Q: This site on the target, a cupin from Streptacidiphilus, mixes hydrophobic and charged side chains on its strands with loops rich in polar groups. How does a binder cover the greasy parts while still giving the polar ones partners? Our starting point is a helical minibinder of 74 residues.

Target: MHELPLVAATQLQQARSSSHGRASRLLLHMNMLRTSLIALTKGSVLDEHEAPHAGTLQVLEGKIRLSAESGATLELAAGELAEVPQERHDLLAISDAVVLLTTVTGVSGPEF

Starting binder: SVYDIQQQLIILMSAREIEEARIILNRASRGDSEELIEEKVDYFNELYVEFVGEPLTEEQREQAREYFRRKAAQ

Predicted complex (target, then binder):
């Protein structure tokens, strides 16, 4: 069990101390299903080079913008939920923001 | 599995961070592969702590070790 407001505050503090402007934590891991909390400082970008098999993004605090490679954009604020695009996309923090990312991983996929 | 662990890391890392990790993790060594393999496993664990927020389990470390051994043998 996780207390989301507490985890969010902790990760946002870590994000402010990070040179990346970002801090994340895996909260739930059930087989191929994962939920991570990601905190981002205003202006920080997480550029995704590959889309997950499936995923959802829920905003807990602040505002973010999803920008897909096709040019489509979607802004989300606290309390809003969207599916993660099935194409390459960027996540931009319009304000300091905290999101929940839930993804399903495949049996094969990107490697280092 | 190690593929599952890698996918989890990659979804949380930027393209630049992934590139830097690839350079380190794909470094080849002949003749001393067990020491280098353990260094790669330790670095992999450091990435997991940094981006995922928890250390690898013992089972996950062994899976990573087996993975890096296979790559070193290629």
């Amino acid at each position: 069990m996780h207390e989301l407001p507490l985890v969010a505050a902790t990760q946002l503090q870590q994000a402010r101390s990070s040179s990346h402007g970002r801090a994340s934590r895996l909260l739930l891991h059930m087989n191929m299903l994962r939920t991570s909390l990601i905190a981002l400082t205003k202006g920080s970008v997480l550029d995704e080079h590959e889309a997950p098999h499936a995923g959802t993004l829920q905003v807990l605090e602040g505002k973010i913008r999803l920008s897909a490679e096709s040019g489509a954009t979607l802004e989300l604020a606290a309390g809003e939920l969207a599916e993660v695009p099935q194409e390459r996309h960027d996540l931009l923090a319009i304000s300091d923001a905290v999101v929940l990312l839930t993804t399903v991983t495949g049996v094969s996929g990107p490697e280092f | 599995s190690v593929y599952d662990i890698q996918q989890q890391l990659i979804i949380l890392m930027s393209a630049r961070e992934i590139e830097e990790a690839r350079i380190i993790l794909n470094r080849a060594s002949r003749g001393d592969s067990e020491e280098l393999i353990e260094e790669k496993v330790d670095y992999f664990n450091e990435l997991y702590v940094e981006f995922v927020g928890e250390p690898l389990t013992e089972e996950q470390r062994e899976q990573a070790r087996e993975y890096f051994r296979r790559k070193a043998a290629q």

A: Each edit to the binder tests that balance. Every structure and binding verdict here comes from prediction, not measurement.

Q: In the first trial, does changing Glu50 to Arg and Gly53 to Tyr disrupt association with the target?

A: Yes, severely, by prediction. Glu50 originally grazes target His20, and Gly53 target Ser24, but the variant has no reliable placement. Such light contacts explain little, though the binder's loop may need glycine's flexibility. The starting design remains the current lead.

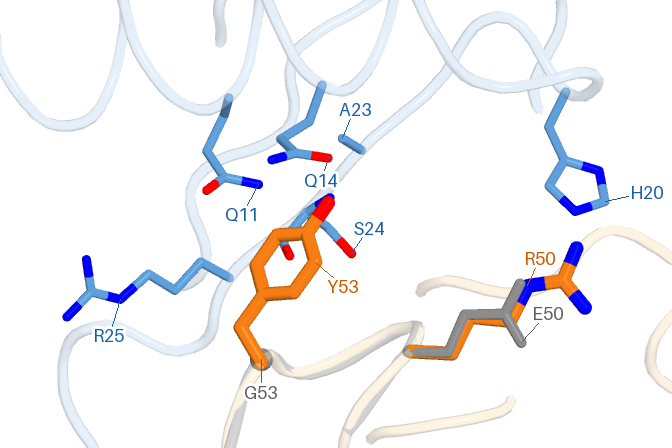
Glu50 to Arg and Gly53 to Tyr, overlaid on the earlier pose, with old side chains gray, new ones orange and target residues, including His20 and Ser24, blue. Here and below, any dashes link polar atoms that lie close in one sampled model; some don't hold up in repeat predictions, and the text doesn't count them.

Q: Does Asn26 to Met with Phe51 to His weaken or strengthen association?

A: It is predicted to weaken it. In the current lead, Asn26 brushes target Phe112, and Phe51's backbone hydrogen-bonds to target Ser24. Histidine could offer the same backbone bond, and with the variant's position uncertain, the cause is unclear.

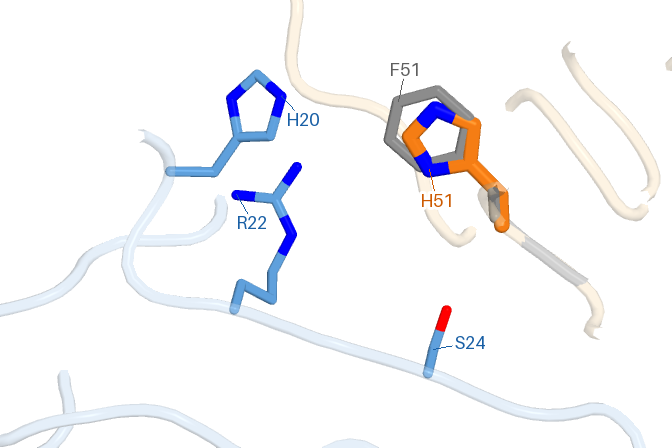
Phe51 to His, overlaid on the earlier pose near target His20, Arg22 and Ser24.

Q: How would you class Asp4 to Pro, Ala15 to Glu and Gln60 to Glu: stronger binder, weaker binder or no change?

A: A stronger predicted binder, and it becomes the current lead. Where Ala15 only skims target Asp47, Glu15 makes a backbone hydrogen bond to it and a salt bridge to target Arg88. Pro4 trades a salt bridge with target Arg34 and a hydrogen bond to target Thr105 for a backbone bond to that arginine. Position 60 stays marginal. The new charge pair plausibly helps, but no edit is isolated.

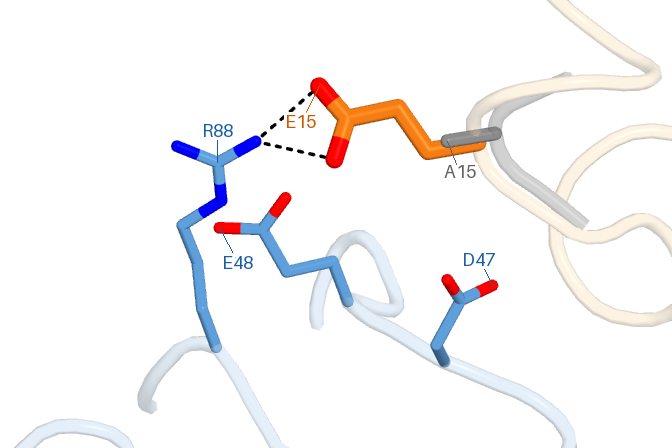
Ala15 to Glu beside target Asp47, Glu48 and Arg88.

Q: Do Leu9 to Val, Leu12 to Gly and Arg22 to Lys undermine what the current lead does well?

A: Yes, predicted binding falls sharply, and the binder sits differently. Glycine gives up Leu12's packing against target Ser24, Ser36 and Ile38, perhaps removing an anchor. Val9 and Lys22 still meet target Phe112, but binder Arg22's hydrogen bond to the backbone of target Glu111 is gone.

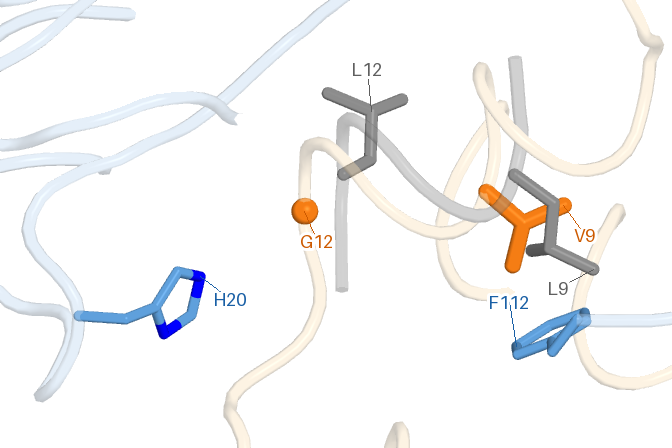
Leu12 to Gly and Leu9 to Val near target His20 and Phe112, with the old binder overlaid on the new pose.

Q: Is Glu15 to Pro with Glu50 to Arg expected to enhance or reduce affinity?

A: It is expected to reduce it greatly, and no convincing complex emerges. Proline cannot replace Glu15's salt bridge to target Arg88, and arginine may suit target His20 poorly compared with Glu50, which hydrogen-bonds to it in the current lead.

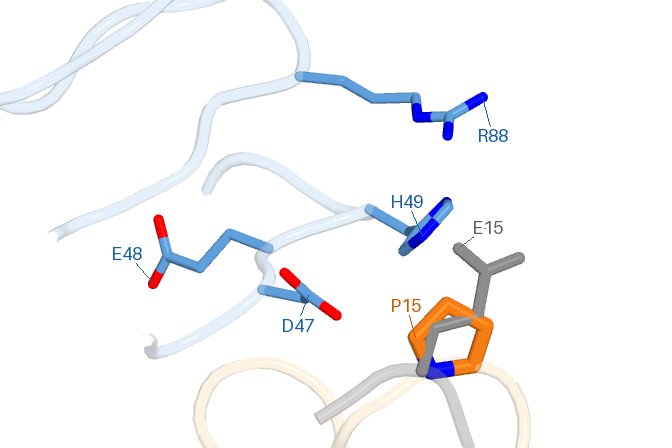
Glu15 to Pro beside target Asp47 and Arg88.

Q: Would Gln8 to Arg, Ile10 to Thr and Ile18 to Glu leave binding unaffected?

A: No, modelled binding drops steeply, leaving the pose unresolved. Gln8 lies against target Arg34, which could repel another arginine. Both isoleucines contact target Phe112, so polar replacements probably give that ring a poorer home.

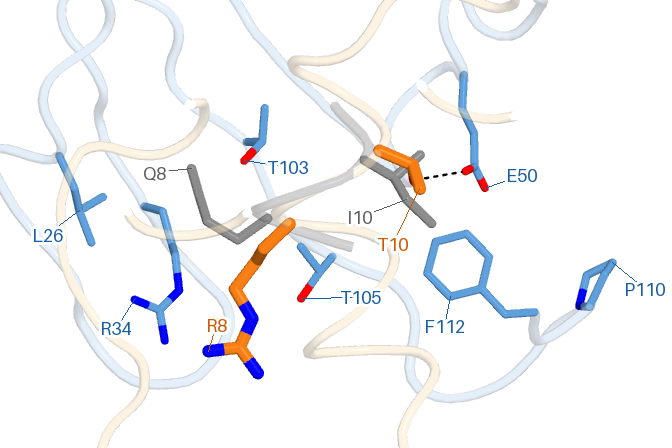
Gln8 to Arg and Ile10 to Thr near target Arg34, Pro110 and Phe112.

Q: Do Tyr3 to Phe, Ile10 to Leu and Met13 to Arg disrupt association?

A: Yes, the predicted disruption is large, with no dependable docking. Phenylalanine lacks the hydroxyl for Tyr3's hydrogen bond to target Glu111. Ile10 and Met13 both touch target Phe112, where altered branching or a new charge might fit badly.

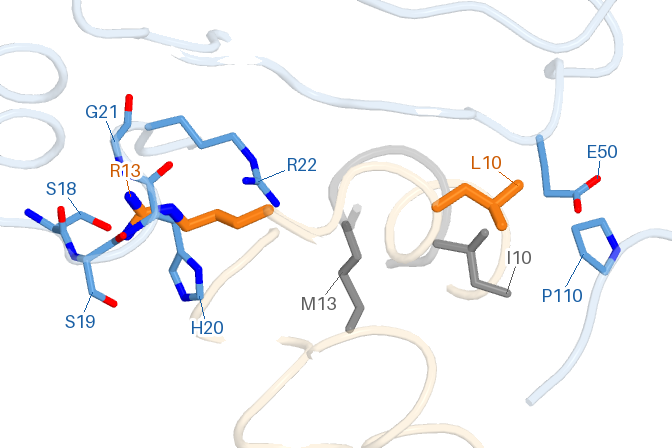
Met13 to Arg and Ile10 to Leu, overlaid on the earlier pose near target His20, Arg22 and Pro110.

Q: Do Ile11 to Val, Leu12 to Glu and Lys71 to Glu strengthen or weaken association?

A: They weaken it greatly in the prediction, which cannot place the binder firmly. Ile11 rests on target Leu101 and Leu12 on target Ile38, so shortening one and charging the other probably spoils hydrophobic packing. Lys71 has only a glancing contact with target Phe112.

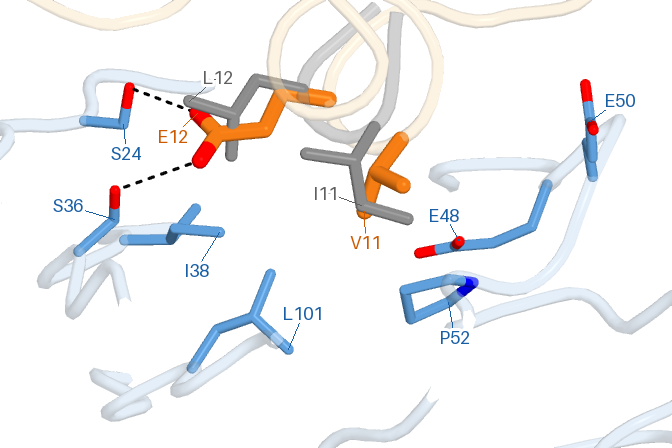
Leu12 to Glu and Ile11 to Val near target Ser36, Ile38 and Leu101.

Q: Where does Pro4 to Asp with Gln8 to Gly belong: stronger, weaker or unchanged?

A: Far stronger, by prediction, and this becomes the current lead. The restored Asp4 replaces proline's backbone bond to target Arg34 with a salt bridge, and hydrogen-bonds to target His29 and Thr105. Gly8 gives up glutamine's packing on that arginine and its bond to target Ser36. Elsewhere, binder Tyr48 gains a hydrogen bond to target Arg34, while binder Tyr3 loses one to target Glu111. Glycine may make room for a better polar network, though the two effects cannot be separated.

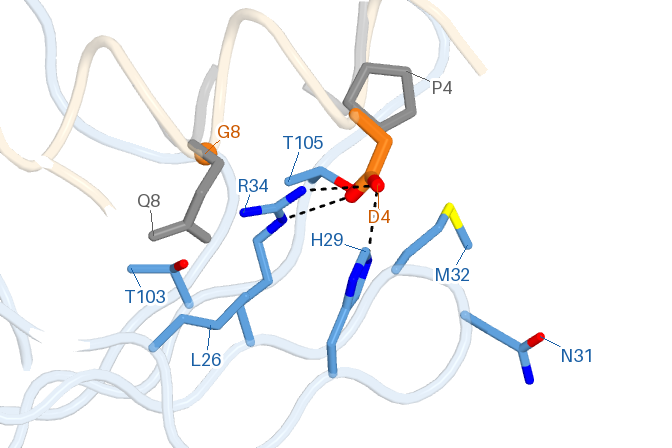
Pro4 to Asp and Gln8 to Gly beside target His29, Arg34 and Thr105.

Q: Do Ile10 to Ser and Arg22 to Tyr undercut the current lead?

A: Yes, binding is predicted to weaken. Ile10 fits against target His49, Pro110, Glu111 and Phe112, whereas serine just reaches the histidine. Tyr22 keeps contact with target Phe112 but loses arginine's bond to the backbone of target Glu111. Small gains elsewhere apparently fail to compensate.

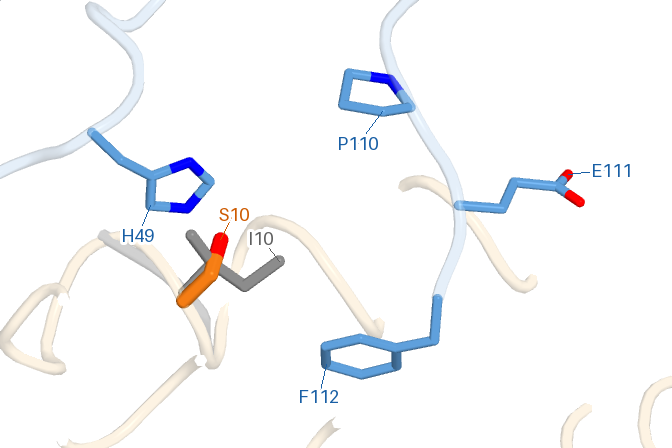
Ile10 to Ser among target His49, Pro110, Glu111 and Phe112.

Q: Should we expect higher or lower affinity from Tyr3 to Trp, Leu9 to Tyr and Phe51 to Met?

A: Expect much lower, with no trustworthy pose. Tyr3 lies along target Val107, Ser108 and Glu111, and Leu9 against target Phe112, so larger rings could crowd that tail. Methionine may also replace Phe51 poorly against target His20.

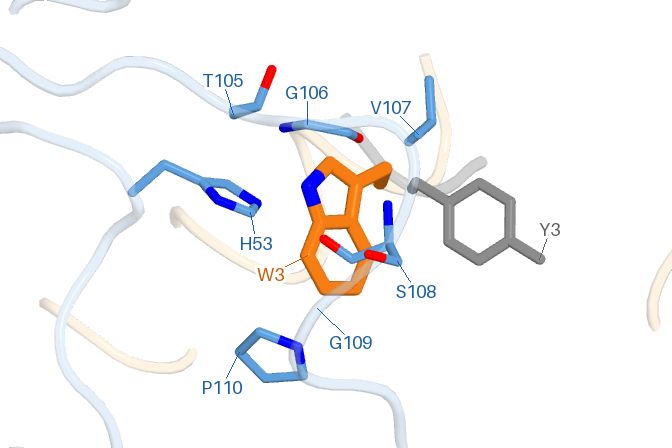
Tyr3 to Trp, overlaid on the earlier pose near target Val107 and Ser108.

Q: Is it true that Asp4 to Pro, Gln6 to His and Glu17 to Phe would leave binding as it is?

A: No, computed binding plunges and the arrangement becomes uncertain. The edits remove the acids that pair with target Arg34 and Arg22, a likely cost. Histidine may also miss Gln6's hydrogen bond to the backbone of target Phe112.

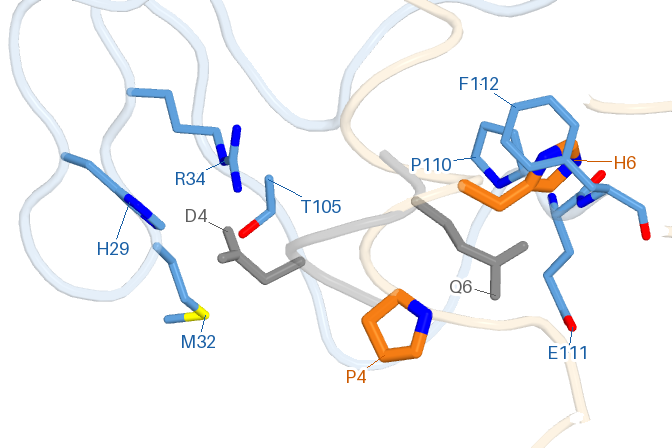
Asp4 to Pro and Gln6 to His, overlaid on the earlier pose near target Arg34 and Phe112.

Q: Is association disrupted by Met13 to Gln, Glu17 to Leu and Tyr67 to Ser?

A: Yes, heavily, and the prediction settles on no clear complex. Leucine cannot keep Glu17's salt bridge to target Arg22, and serine is probably too short for Tyr67's bond to target Glu111. Glutamine adds polarity where Met13 meets target Phe112.

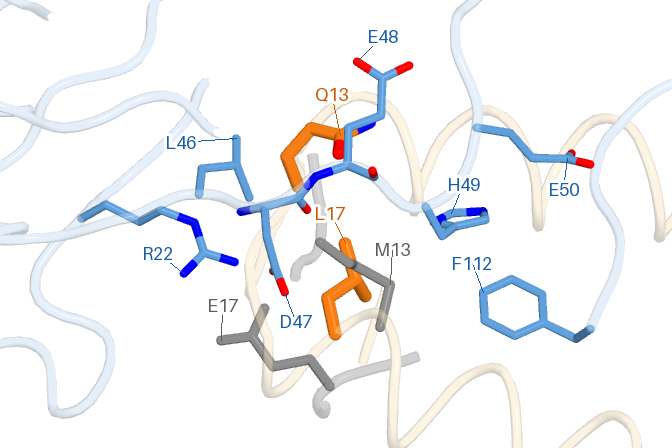
Met13 to Gln and Glu17 to Leu, overlaid on the earlier pose near target Arg22 and Phe112.

Q: Do Phe51 to Ile, Glu60 to Lys and Tyr67 to Thr loosen or tighten association?

A: They are predicted to loosen it greatly, leaving no secure placement. Losing Phe51's ring against target His20, or Tyr67's reach to target Glu111, could be responsible. Glu60 hardly meets target His29, so its contacts say little.

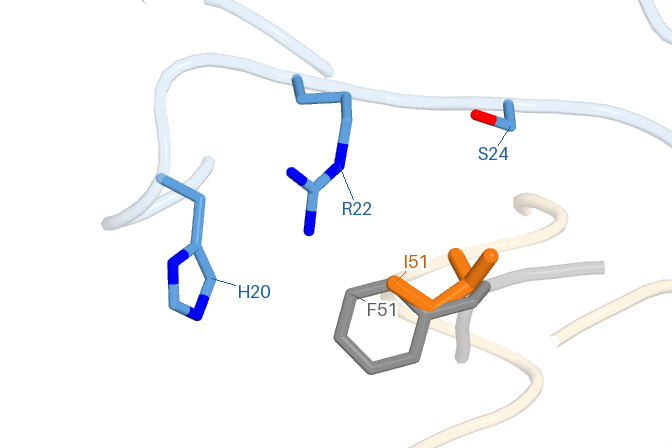
Phe51 to Ile beside target His20, Arg22 and Ser24.

Q: Stronger, weaker or no change: which describes Gln6 to Glu, Gln7 to Lys and Leu12 to Ile?

A: Much weaker, as modelled, without a credible pose. The glutamines hydrogen-bond to the target backbone, Gln6 at Phe112 and Gln7 at Gly106 and Ser108, and charged replacements may not reproduce those bonds. Isoleucine could also fit Leu12's place on target Ile38 less well.

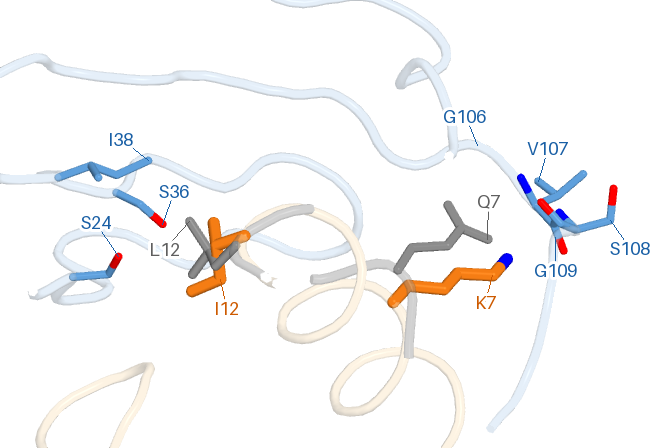
Gln7 to Lys and Leu12 to Ile near target Ile38, Gly106 and Ser108.

Q: Do Gln6 to Glu, Glu15 to Ala and Ile23 to Ala undermine the current lead's strengths?

A: Yes, predicted binding declines. Glu6 loses glutamine's hold on target Glu111 and Phe112. Ala15 keeps the backbone bond to target Asp47 and removes a like charge beside it, but forfeits the salt bridge to target Arg88. Position 23 makes no lasting target contact either way.

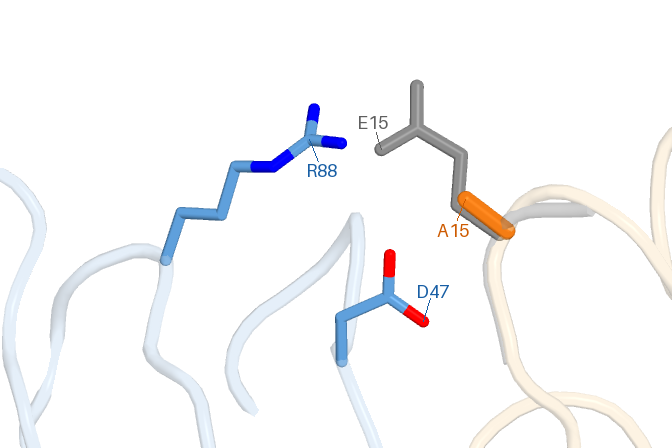
Glu15 to Ala beside target Asp47 and Arg88.

Q: Is Leu12 to Tyr with Arg22 to Asn expected to raise or lower affinity?

A: It is expected to lower it sharply, and the docking is unresolved. Tyrosine may be too bulky for Leu12's seat on target Ser24, Ser36 and Ile38, and asparagine too short to reach target Glu111 and Phe112 as arginine does.

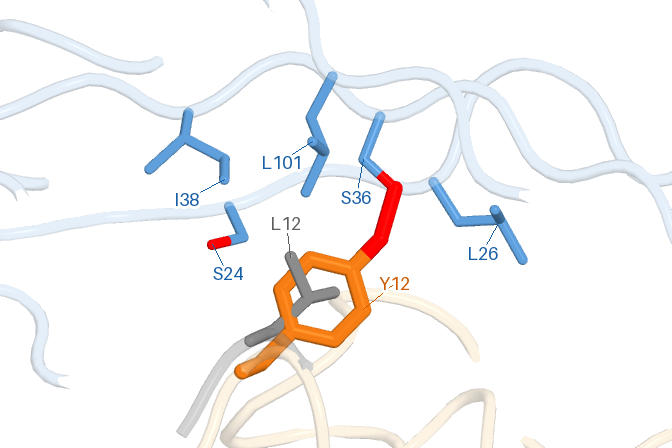
Leu12 to Tyr near target Ser24, Ser36 and Ile38.

Q: Would binding be unaffected by Tyr3 to Met, Gly8 to Trp and Met13 to Phe?

A: No, a large drop is predicted, with no well-defined complex. Gly8 sits close to target Arg34 and Thr105, where tryptophan could crowd Asp4's bonds. The other edits may disturb packing on target Val107 and Phe112.

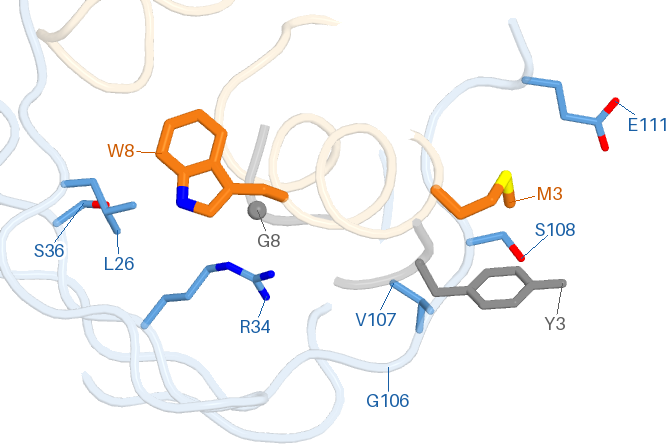
Gly8 to Trp and Tyr3 to Met near target Arg34, Val107 and Glu111.

Q: Do Leu12 to Ser, Glu50 to Gln and Glu60 to Asp disrupt association?

A: Yes, strongly, according to the model. Ser12 loses leucine's packing on target Ser24, Ser36 and Ile38, along with its backbone bond to target Arg22. Gln50 keeps the hydrogen bond to target His20, and position 60 loses only a faint contact, so position 12 is the likeliest cause.

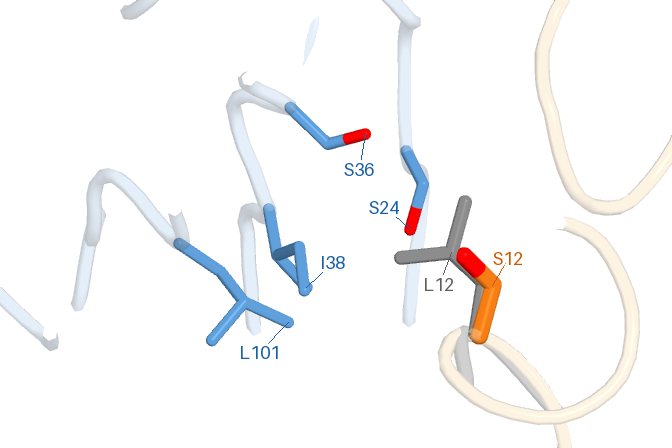
Leu12 to Ser near target Ser24, Ser36, Ile38 and Leu101.

Q: Which design comes out best overall?

A: The one from the ninth trial, with a confidently modelled interface and far better predicted binding than the start. It carries Gln8 to Gly, Ala15 to Glu and Gln60 to Glu, with Asp4 restored.

Final binder: SVYDIQQGLIILMSEREIEEARIILNRASRGDSEELIEEKVDYFNELYVEFVGEPLTEEEREQAREYFRRKAAQ

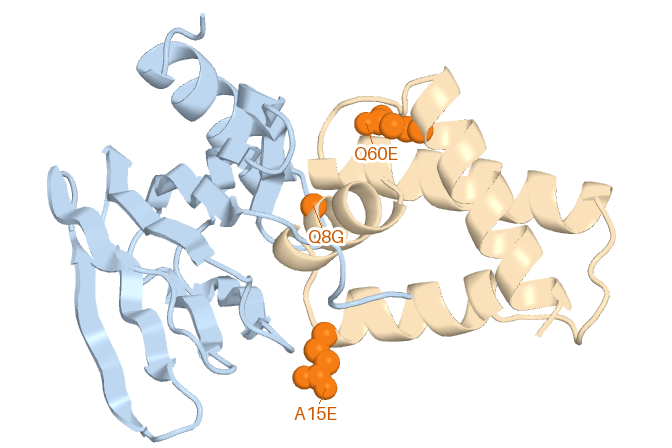
The final complex, with the target pale blue, the binder pale orange and side chains that differ from the start as orange spheres.

Q: What does this target want from a binder?

A: The predictions favor hydrophobic packing in two places. Binder Ile11 and Leu12 cover target Leu101 and Ile38, while binder Leu9, Ile10, Met13, Ile18, Leu25 and Phe44 surround target Phe112. Around these, they favor binder acids facing target arginines: Asp4 with Arg34, Glu15 with Arg88 and Glu17 with Arg22. Binder Gln6, Gln7, Arg22 and Tyr67 hydrogen-bond to the target's tail, and glycine at position 8 does well alongside Asp4.

Because the edits come in groups, single-position lessons remain inferences. Still, the predictions argue against replacing binder Leu12, adding bulk at position 8, putting polar groups in place of the hydrophobic ones around target Phe112, or removing the paired acids.